The target was Protein NATD1 from Anopheles.

Target sequence: MSCLLAARTIASRLSTNRRYGTAALAAAAVRNDPKREKFVIALGESDEAYLKYSENRTSNTISLEHTFVPDAGKGKGLGKQLAEAAFQYAIEKQLKVKLECDFTVKYFKDNESKYKAYVTE

Starting nanobody (VHH), numbered sequentially along the chain: EVQLVESGGGLVQPGGSLTLSCAASGFTFEYYLMAWYRQAPGKKRELVAGISFKGHIDYMDSVKGRFTISRDNAKNSVYLQMNSLRAEDTAVYYCATRDLDGYDGNIVWGQGTLVTVSS

A model of the two together, with the target as the first chain:
């Protein structure tokens, strides 16, 4: 359901606002917001790319549920950065990862040898 | 390149049935969410049904119980079985997915197939 709702309308807009130093900040741009259970990348005053998760401390799992990249963030690999941050967090916290979003399935399959031991059904 | 080709549209009487097919190529189909949208003349394109990589299915309310979405990963195909068709189901039907290769989630559309429900 959640991934389908992101499919409403709209072609991507051309964004050519390049800033020097952006590549150096890309890994530092992802923040974990545990109150909202999201990894986020801010894109302006109220705009963000995010990966929604649910952490279960009883089972030591994290479910990666939904990824959203708004038009302003397209063409910048933000969905990949969000997935990477989520896996790094899970490894650091010794959590097993449940993949419930097509972005994170794609990321896992592209990096399967690196993360295979950390993914559960 | 991601390509989606719909087929199976046509003219059908009210109460009739029709099966739409969508052949997909250019990506690893089994990892992708697939959806059917429709657009009637003068209206916005609307989601009809979707099926996730894990087989989770959602329908718009007006088609629940009449339409069935399914996928065949071996044939890289998604289907829409439409039963008990009504005049308001007349539309161009589009197969759609999200392009994941840039991790942007842009929508890719097929060319569409026309369904006309008329006496």
């Amino acid at each position: 359901m959640s991934c389908l709702l992101a499919a409403r309308t709209i072609a991507s807009r051309l964004s050519t606002n390049r800033r020097y130093g952006t590549a150096a900040l890309a890994a530092a741009a992802v923040r974990n917001d545990p109150k909202r259970e999201k990894f986020v990348i801010a894109l302006g005053e109220s705009d963000e790319a995010y990966l929604k998760y649910s952490e279960n401390r009883t089972s030591n799992t994290i479910s990666l549920e939904h990824t959203f990249v708004p038009d302003a963030g397209k063409g910048k690999g933000l969905g990949k950065q969000l997935a990477e941050a989520a896996f790094q967090y899970a490894i650091e916290k010794q959590l097993k990862v449940k993949l419930e979003c097509d972005f994170t399935v794609k990321y896992f399959k592209d990096n399967e040898s690196k993360y295979k031991a950390y993914v559960t059904e | 390149e991601v390509q989606l080709v719909e087929s199976g549209g046509g003219l059908v009487q009210p109460g009739g049935s029709l099966t739409l097919s969508c052949a997909a190529s250019g990506f690893t189909f089994e990892y992708y969410l697939m959806a059917w949208y429709r657009q009637a003349p003068g209206k916005k394109r609307e989601l009809v049904a979707g099926i996730s990589f894990k087989g989770h299915i959602d329908y718009m309310d007006s088609v629940k119980g009449r339409f069935t979405i399914s996928r065949d990963n071996a044939k890289n195909s998604v289907y829409l079985q439409m039963n008990s068709l009504r005049a308001e189901d007349t539309a161009v039907y589009y197969c759609a997915t999200r392009d994941l290769d840039g991790y942007d989630g842009n929508i890719v559309w097929g060319q569409g197939t026309l369904v006309t429900v008329s006496s």

All structures and binding outcomes described here were predicted by computation, and none was measured.

The first candidate carried G105D in the binder's CDR3, where glycine had only grazed target Phe103. The substitution was predicted to make the nanobody bind far worse, and the starting design remained the parent sequence. No reliable pose emerged for the variant. Glycine may have allowed a tight fit or a backbone turn that aspartate could not reproduce.

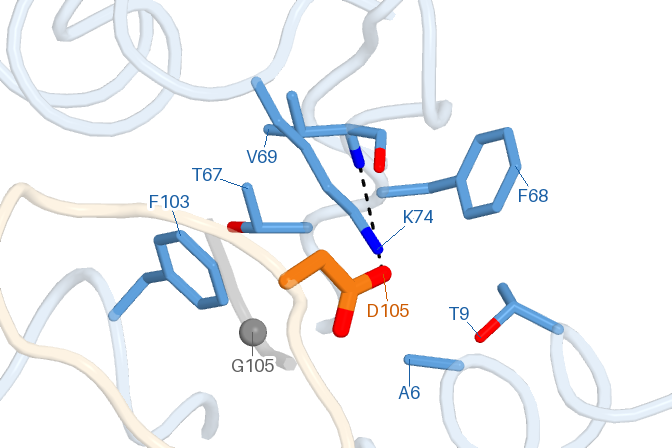
G105D is shown near target Thr67, Lys74 and Phe103, with the old side chain gray, the new one orange and target residues blue. Each close-up shows one of several predicted models, with close polar atoms joined by dashes; the text follows the consensus of the predictions, so the two can differ.

Y103R replaced a CDR3 tyrosine that lay against target Gly79, Lys80, Phe103, Lys106 and Tyr107 and hydrogen-bonded to Asp110. The sequence containing it was modeled as binding far more loosely and was dropped. It could not be placed with confidence. Although arginine can pair with aspartate, losing the ring and adding positive charge beside two target lysines probably outweighed that possibility.

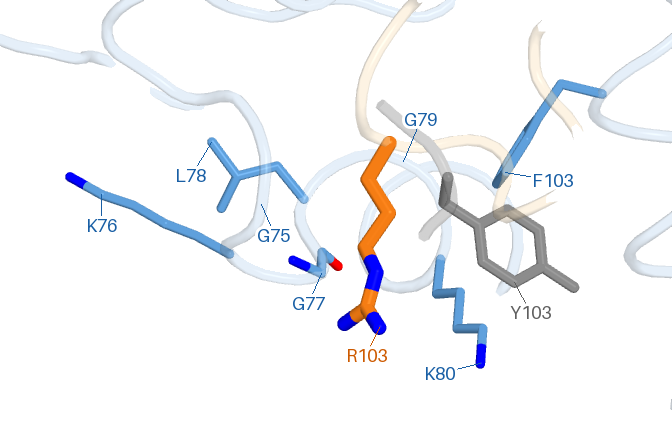
Y103R is shown with target Gly79, Lys80 and Phe103.

Y103H put a smaller ring in place of the same tyrosine. With histidine there, predicted binding fell sharply, so the parent sequence stood. Again there was no dependable pose. Aromatic character alone seemed insufficient, perhaps because histidine is more polar and too short to span both the packing surface and target Asp110.

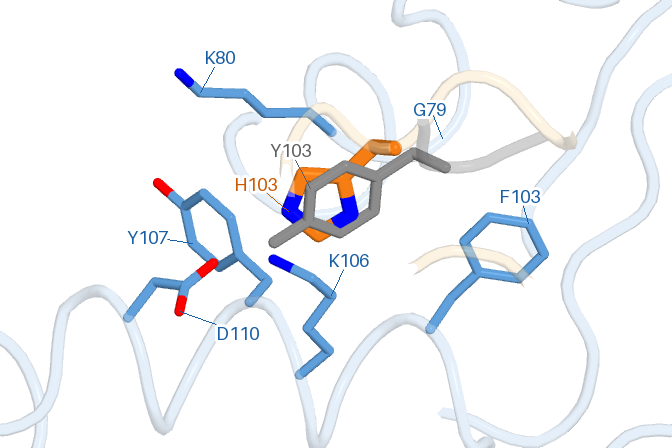
Y103H is shown among target Lys80, Phe103, Tyr107 and Asp110.

In CDR2, F53V shortened a side chain that rested on target Glu100 and Val105. As modeled, it appeared to enhance binding, and this candidate became the parent sequence. Binder Val53 packed against target Asp102 instead, while binder Lys54 lost its salt bridge to target Glu100. A gain despite that loss suggested that the smaller residue let the loop sit more comfortably.

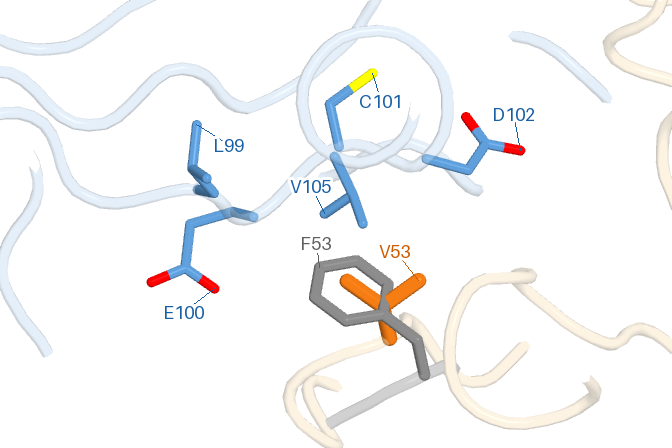
F53V is shown beside target Glu100, Asp102 and Val105.

Y32T changed a CDR1 tyrosine that made only glancing contact with target Asp102. The variant gave a predicted affinity gain and was carried forward. Threonine touched that aspartate just as lightly, and binder Asn106 stopped packing against target Lys74, so the contacts did not explain the improvement.

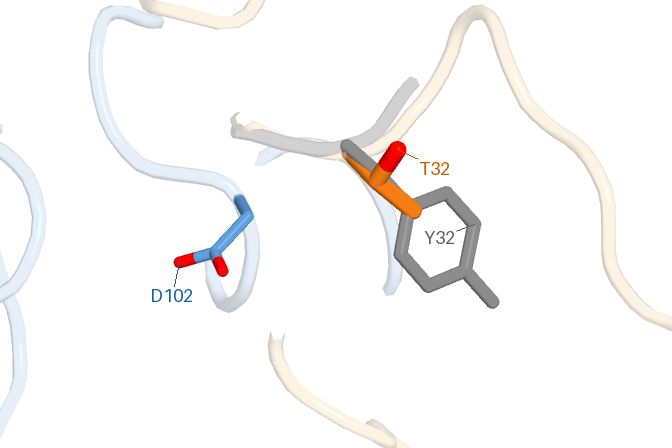
Y32T is shown next to target Asp102.

R98W removed a CDR3 arginine that formed a salt bridge with target Asp102, hydrogen-bonded to the backbone of target Thr67 and leaned on target Phe103. Given tryptophan, the expected binding was greatly diminished, and arginine was kept. No trustworthy pose was found. A bulky, neutral ring cannot form the salt bridge and probably fitted poorly where the flexible arginine had been.

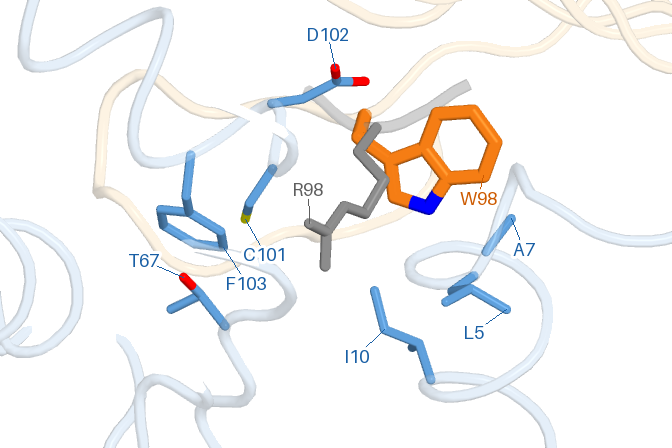
R98W is shown with target Thr67, Asp102 and Phe103.

The next candidate combined T32Y with H56S. Binder Thr32 had brushed target Asp102, and His56 in CDR2 had hydrogen-bonded to target Glu100. The pair was predicted to make binding worse and was set aside. The restored tyrosine held no steady contact, serine scarcely reached Glu100, and binder Val53 lost packing it had by then made on that glutamate. Undoing the favorable Y32T could have contributed alongside the lost hydrogen bond, so the effect of serine itself remained uncertain.

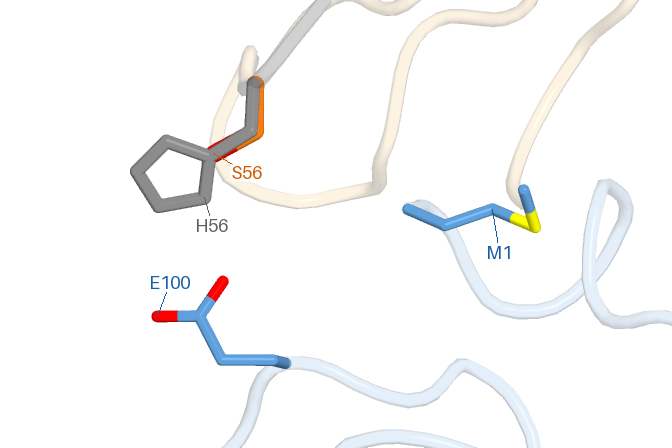
H56S is shown near target Met1 and Glu100.

L100Y enlarged a CDR3 leucine nestled against target Asp102, Phe103 and Lys106. The resulting sequence was computed to bind much more loosely and was not retained. With no reliable pose, its contacts could not be read, but the space occupied by leucine may have been too confined for a long, rigid aromatic side chain.

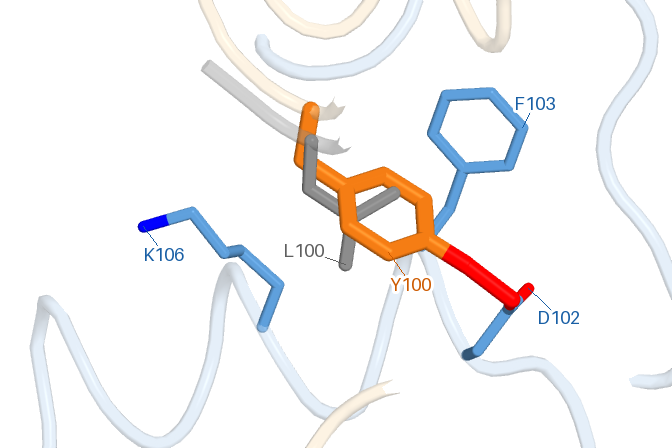
L100Y is shown against target Asp102, Phe103 and Lys106.

I57L and D58E came together in CDR2, where Ile57 had no lasting target contact and Asp58 just reached target Met1. With both in place, predicted binding stayed about level, and the parent sequence was unchanged. Binder Leu57 also lacked steady contact, whereas Glu58 hydrogen-bonded to the backbone of target Met1 and Ser2 and packed on target Met1 and Leu5. Chain ends are often mobile, which might explain why these added contacts brought no clear benefit.

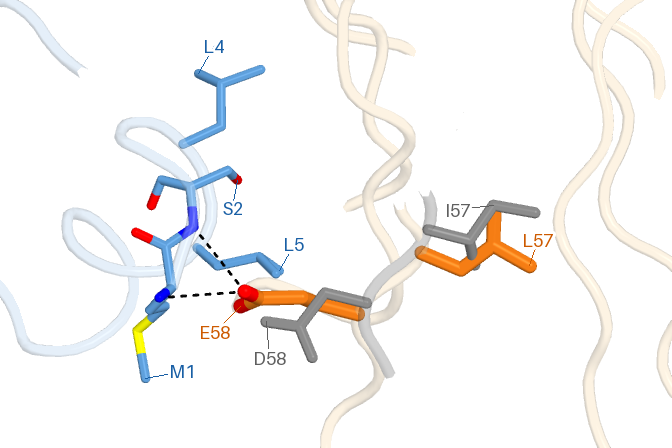
I57L and D58E are shown with target Met1, Ser2, Leu4 and Leu5.

T32Y was then paired with Y103K. Binder Thr32 lay at the edge of target Asp102, while binder Tyr103 had its broad packing, its bond to target Asp110 and a backbone hydrogen bond with target Gly79. In the model, the pair appeared to impair binding severely and was discarded. No confident placement resulted. The two effects could not be separated, although lysine plausibly shared the difficulties of arginine at position 103, having no ring and a charge matching the nearby target lysines.

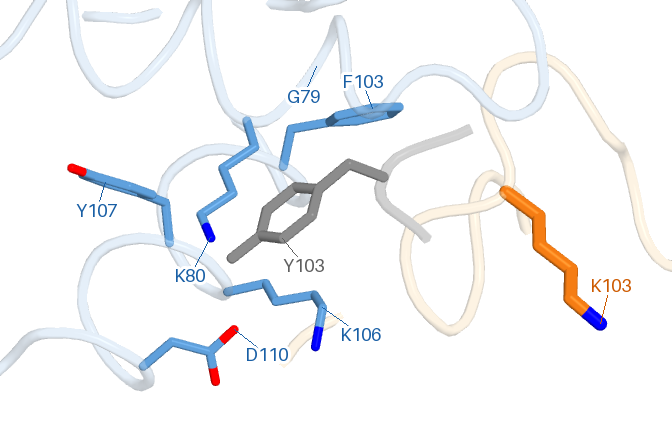
Y103K, laid onto the earlier design's pose, is shown with target Gly79, Lys80, Lys106 and Asp110.

S52N and I57T altered two CDR2 residues that had no persistent contact with the target. This variant yielded a gain in predicted affinity and became the parent sequence. Binder Asn52 lightly touched target Leu4 and Glu100, binder Thr57 grazed target Met1, and binder His56 lost its hydrogen bond to Glu100. Such faint contacts did not account for the gain, and neither substitution could be credited alone.

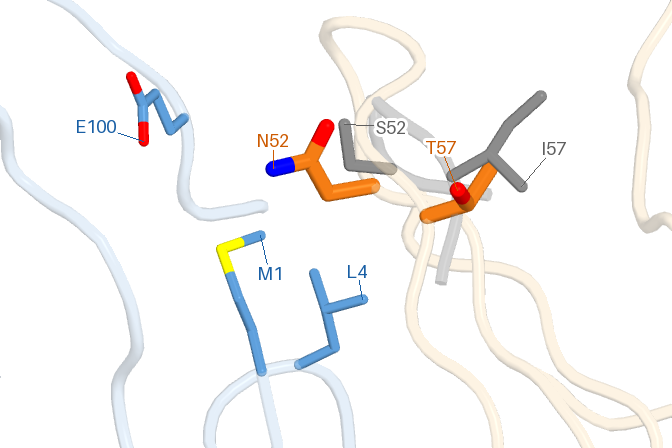
S52N and I57T are shown near target Met1, Leu4 and Glu100.

D58S trimmed the binder aspartate that now packed against target Met1 and Ser2. Given serine, binding was expected to be essentially unaltered, and aspartate stayed. Serine made no steady target contact. Together with the earlier glutamate candidate, this suggested that contact between position 58 and the target's N-terminus mattered little.

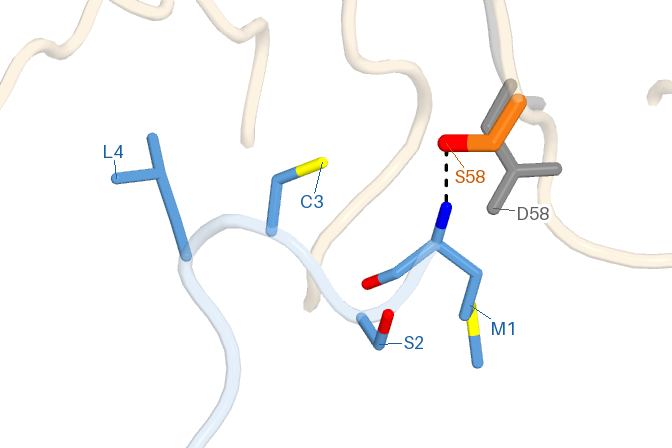
D58S is shown beside target Met1, Ser2, Cys3 and Leu4.

V53F returned phenylalanine to the position where binder valine rested on target Glu100 and Asp102. It was predicted to make the nanobody bind worse, so valine was kept. The ring packed on target Glu100 and Val105, and the pose shifted. Binder Lys54 regained its salt bridge to Glu100 and its hydrogen bond to the backbone of target Leu99, and binder Ile107 met target Leu14, but binder Leu33 left target Leu4. Both directions of the swap thus favored valine, possibly because the ring imposed a poorer overall seating.

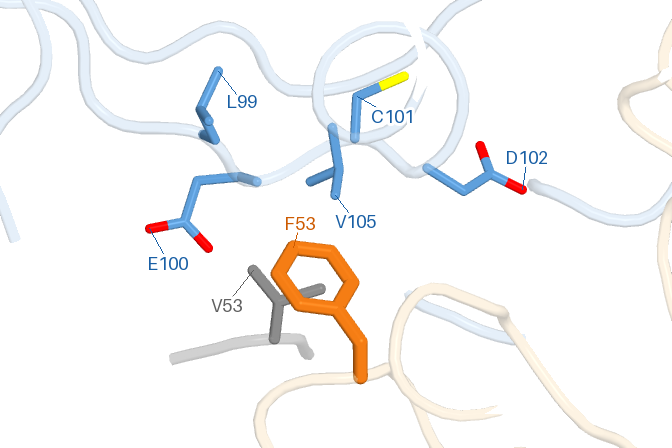
V53F is shown with target Leu99, Glu100, Asp102 and Val105.

L33D introduced a charge where the CDR1 leucine packed against target Leu4, Leu5 and Asp102. The sequence containing it was predicted to bind more loosely and was dropped. Aspartate still contacted Leu4 and Asp102, but lost Leu5 and brought two negative charges close together. Repulsion and reduced hydrophobic packing likely outweighed a new hydrogen bond from binder Asn52 to the backbone of target Glu100 and new packing of binder Val53 on target Val105.

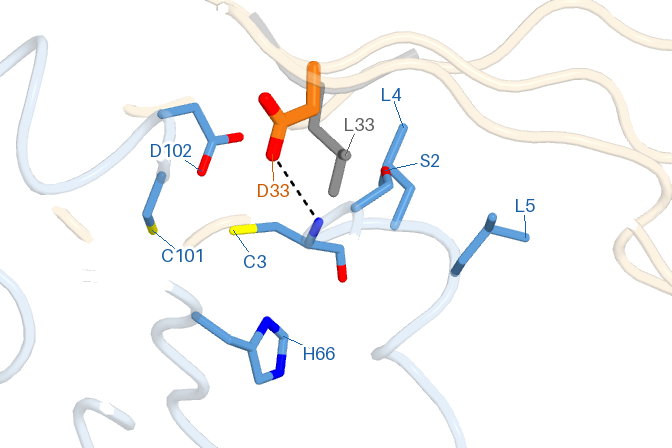
L33D is shown among target Leu4, Leu5 and Asp102.

L100Y was tried again on the updated parent sequence, whose leucine still lay against target Asp102, Phe103 and Lys106. With tyrosine in place, computed binding fell steeply, and leucine remained. Once more no dependable pose emerged, suggesting that the CDR2 substitutions had done nothing to accommodate a ring here.

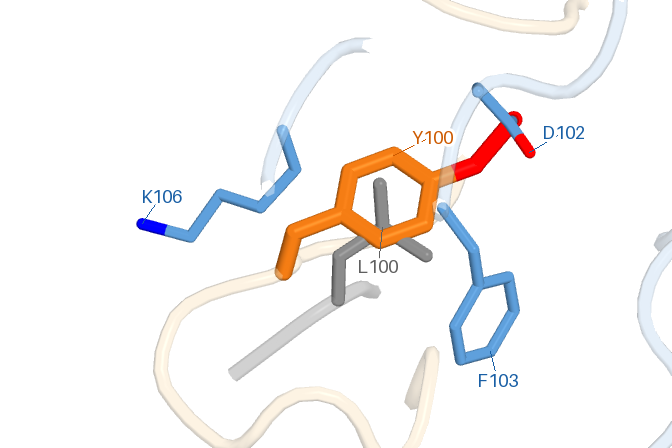
L100Y is shown beside target Asp102, Phe103 and Lys106.

R98K exchanged one positive side chain for another where binder arginine engaged target Thr67, Asp102 and Phe103. When modeled, it appeared to impair binding greatly and was not adopted. Lysine kept the salt bridge to Asp102 and the packing on Phe103 but lacked the hydrogen bond to the Thr67 backbone. Binder Leu33 also traded contact with target Asp102 for target Cys3. Charge alone therefore seemed inadequate, and arginine's branched guanidinium group probably mattered because it could hold two partners at once.

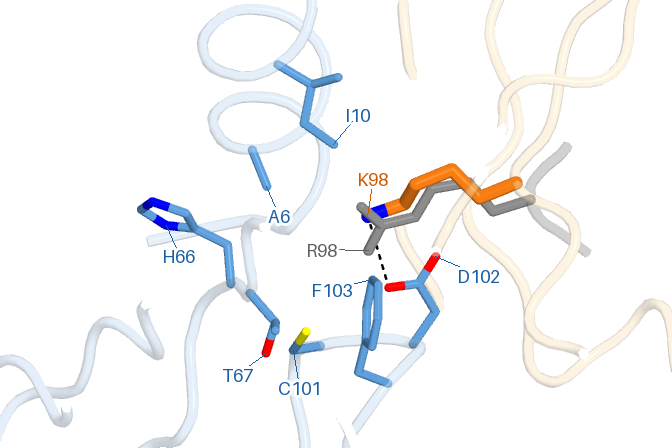
R98K is shown near target Thr67, Asp102 and Phe103.

R98F and G105W replaced that same arginine and the binder glycine that skimmed target Lys74 and Phe103. The variant showed a large loss of predicted affinity and was set aside. It had no reliable pose. Other substitutions at each position had been damaging on their own, so either the missing arginine bonds or crowding at position 105 could have been responsible.

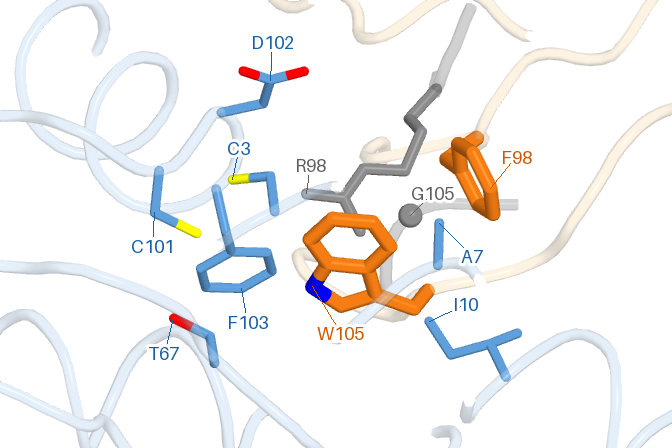
R98F and G105W are shown with target Thr67, Cys101, Asp102 and Phe103.

L100I was combined with D104G in CDR3. Binder Leu100 packed on target Asp102, Phe103 and Lys106, while binder Asp104 lay against target Lys74 and hydrogen-bonded to the backbone of target Gly75. Given both substitutions, expected binding was much diminished, and the parent sequence stood. Isoleucine kept the same partners, but glycine lost the hydrogen bond and only brushed Lys74 and Phe103. The pose shifted, separating binder Leu33 from target Leu4 and breaking the bond from binder Asn106 to Lys74. Binder Tyr103 lost its packing on target Gly79, though it gained a hydrogen bond to the backbone of target Tyr107. Glycine may have loosened the loop, but isoleucine's different branching could also have contributed.

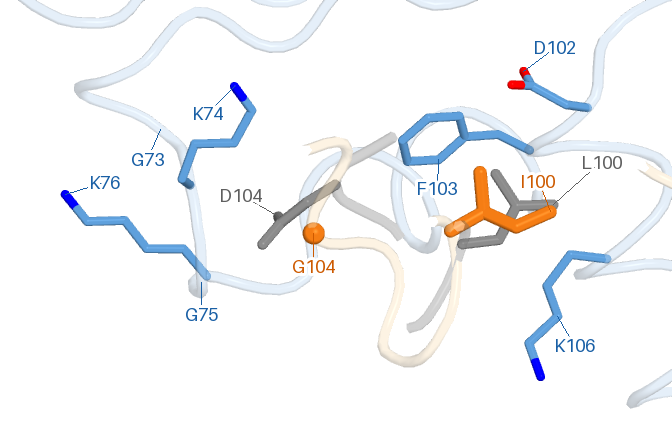
L100I and D104G are shown with target Lys74, Gly75, Asp102, Phe103 and Lys106.

The best design overall carried Y32T, S52N, F53V and I57T. It had a confidently modeled interface and was predicted to bind far better than the start.

Final sequence: EVQLVESGGGLVQPGGSLTLSCAASGFTFEYTLMAWYRQAPGKKRELVAGINVKGHTDYMDSVKGRFTISRDNAKNSVYLQMNSLRAEDTAVYYCATRDLDGYDGNIVWGQGTLVTVSS

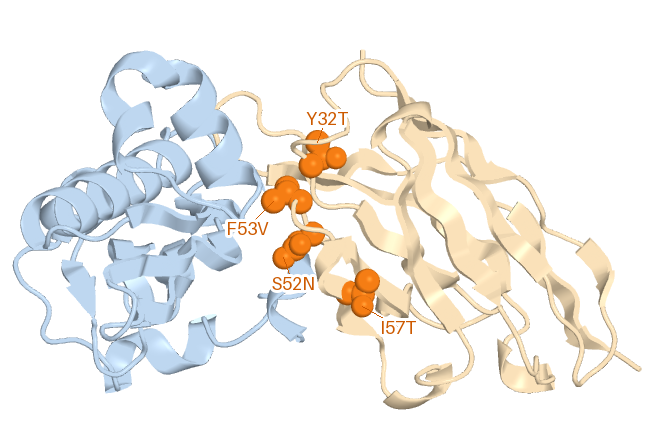
The whole final complex is shown with the target pale blue, the binder pale orange and the side chains that differ from the start as orange spheres.

The predictions favored a binder anchored by CDR3. Its Arg98 linked target Asp102 to the Thr67 backbone, its Leu100 fitted against target Phe103 and Lys106, and its Tyr103 packed broadly while reaching target Asp110. They also favored keeping binder Gly105 and, on less direct evidence, binder Asp104 beside target Lys74 and Gly75.

Around that core, the preferred binder residues were a hydrophobic leucine at 33 against target Leu4 and Leu5, a compact valine at 53, threonine at 32, and Asn52 with Thr57 as a pair, while position 58 was tolerant. The predictions argued against replacing binder Arg98 or Tyr103 even with the related residues tried, placing aromatic rings at 53 or 100, enlarging Gly105, or putting a negative charge at 33 next to target Asp102.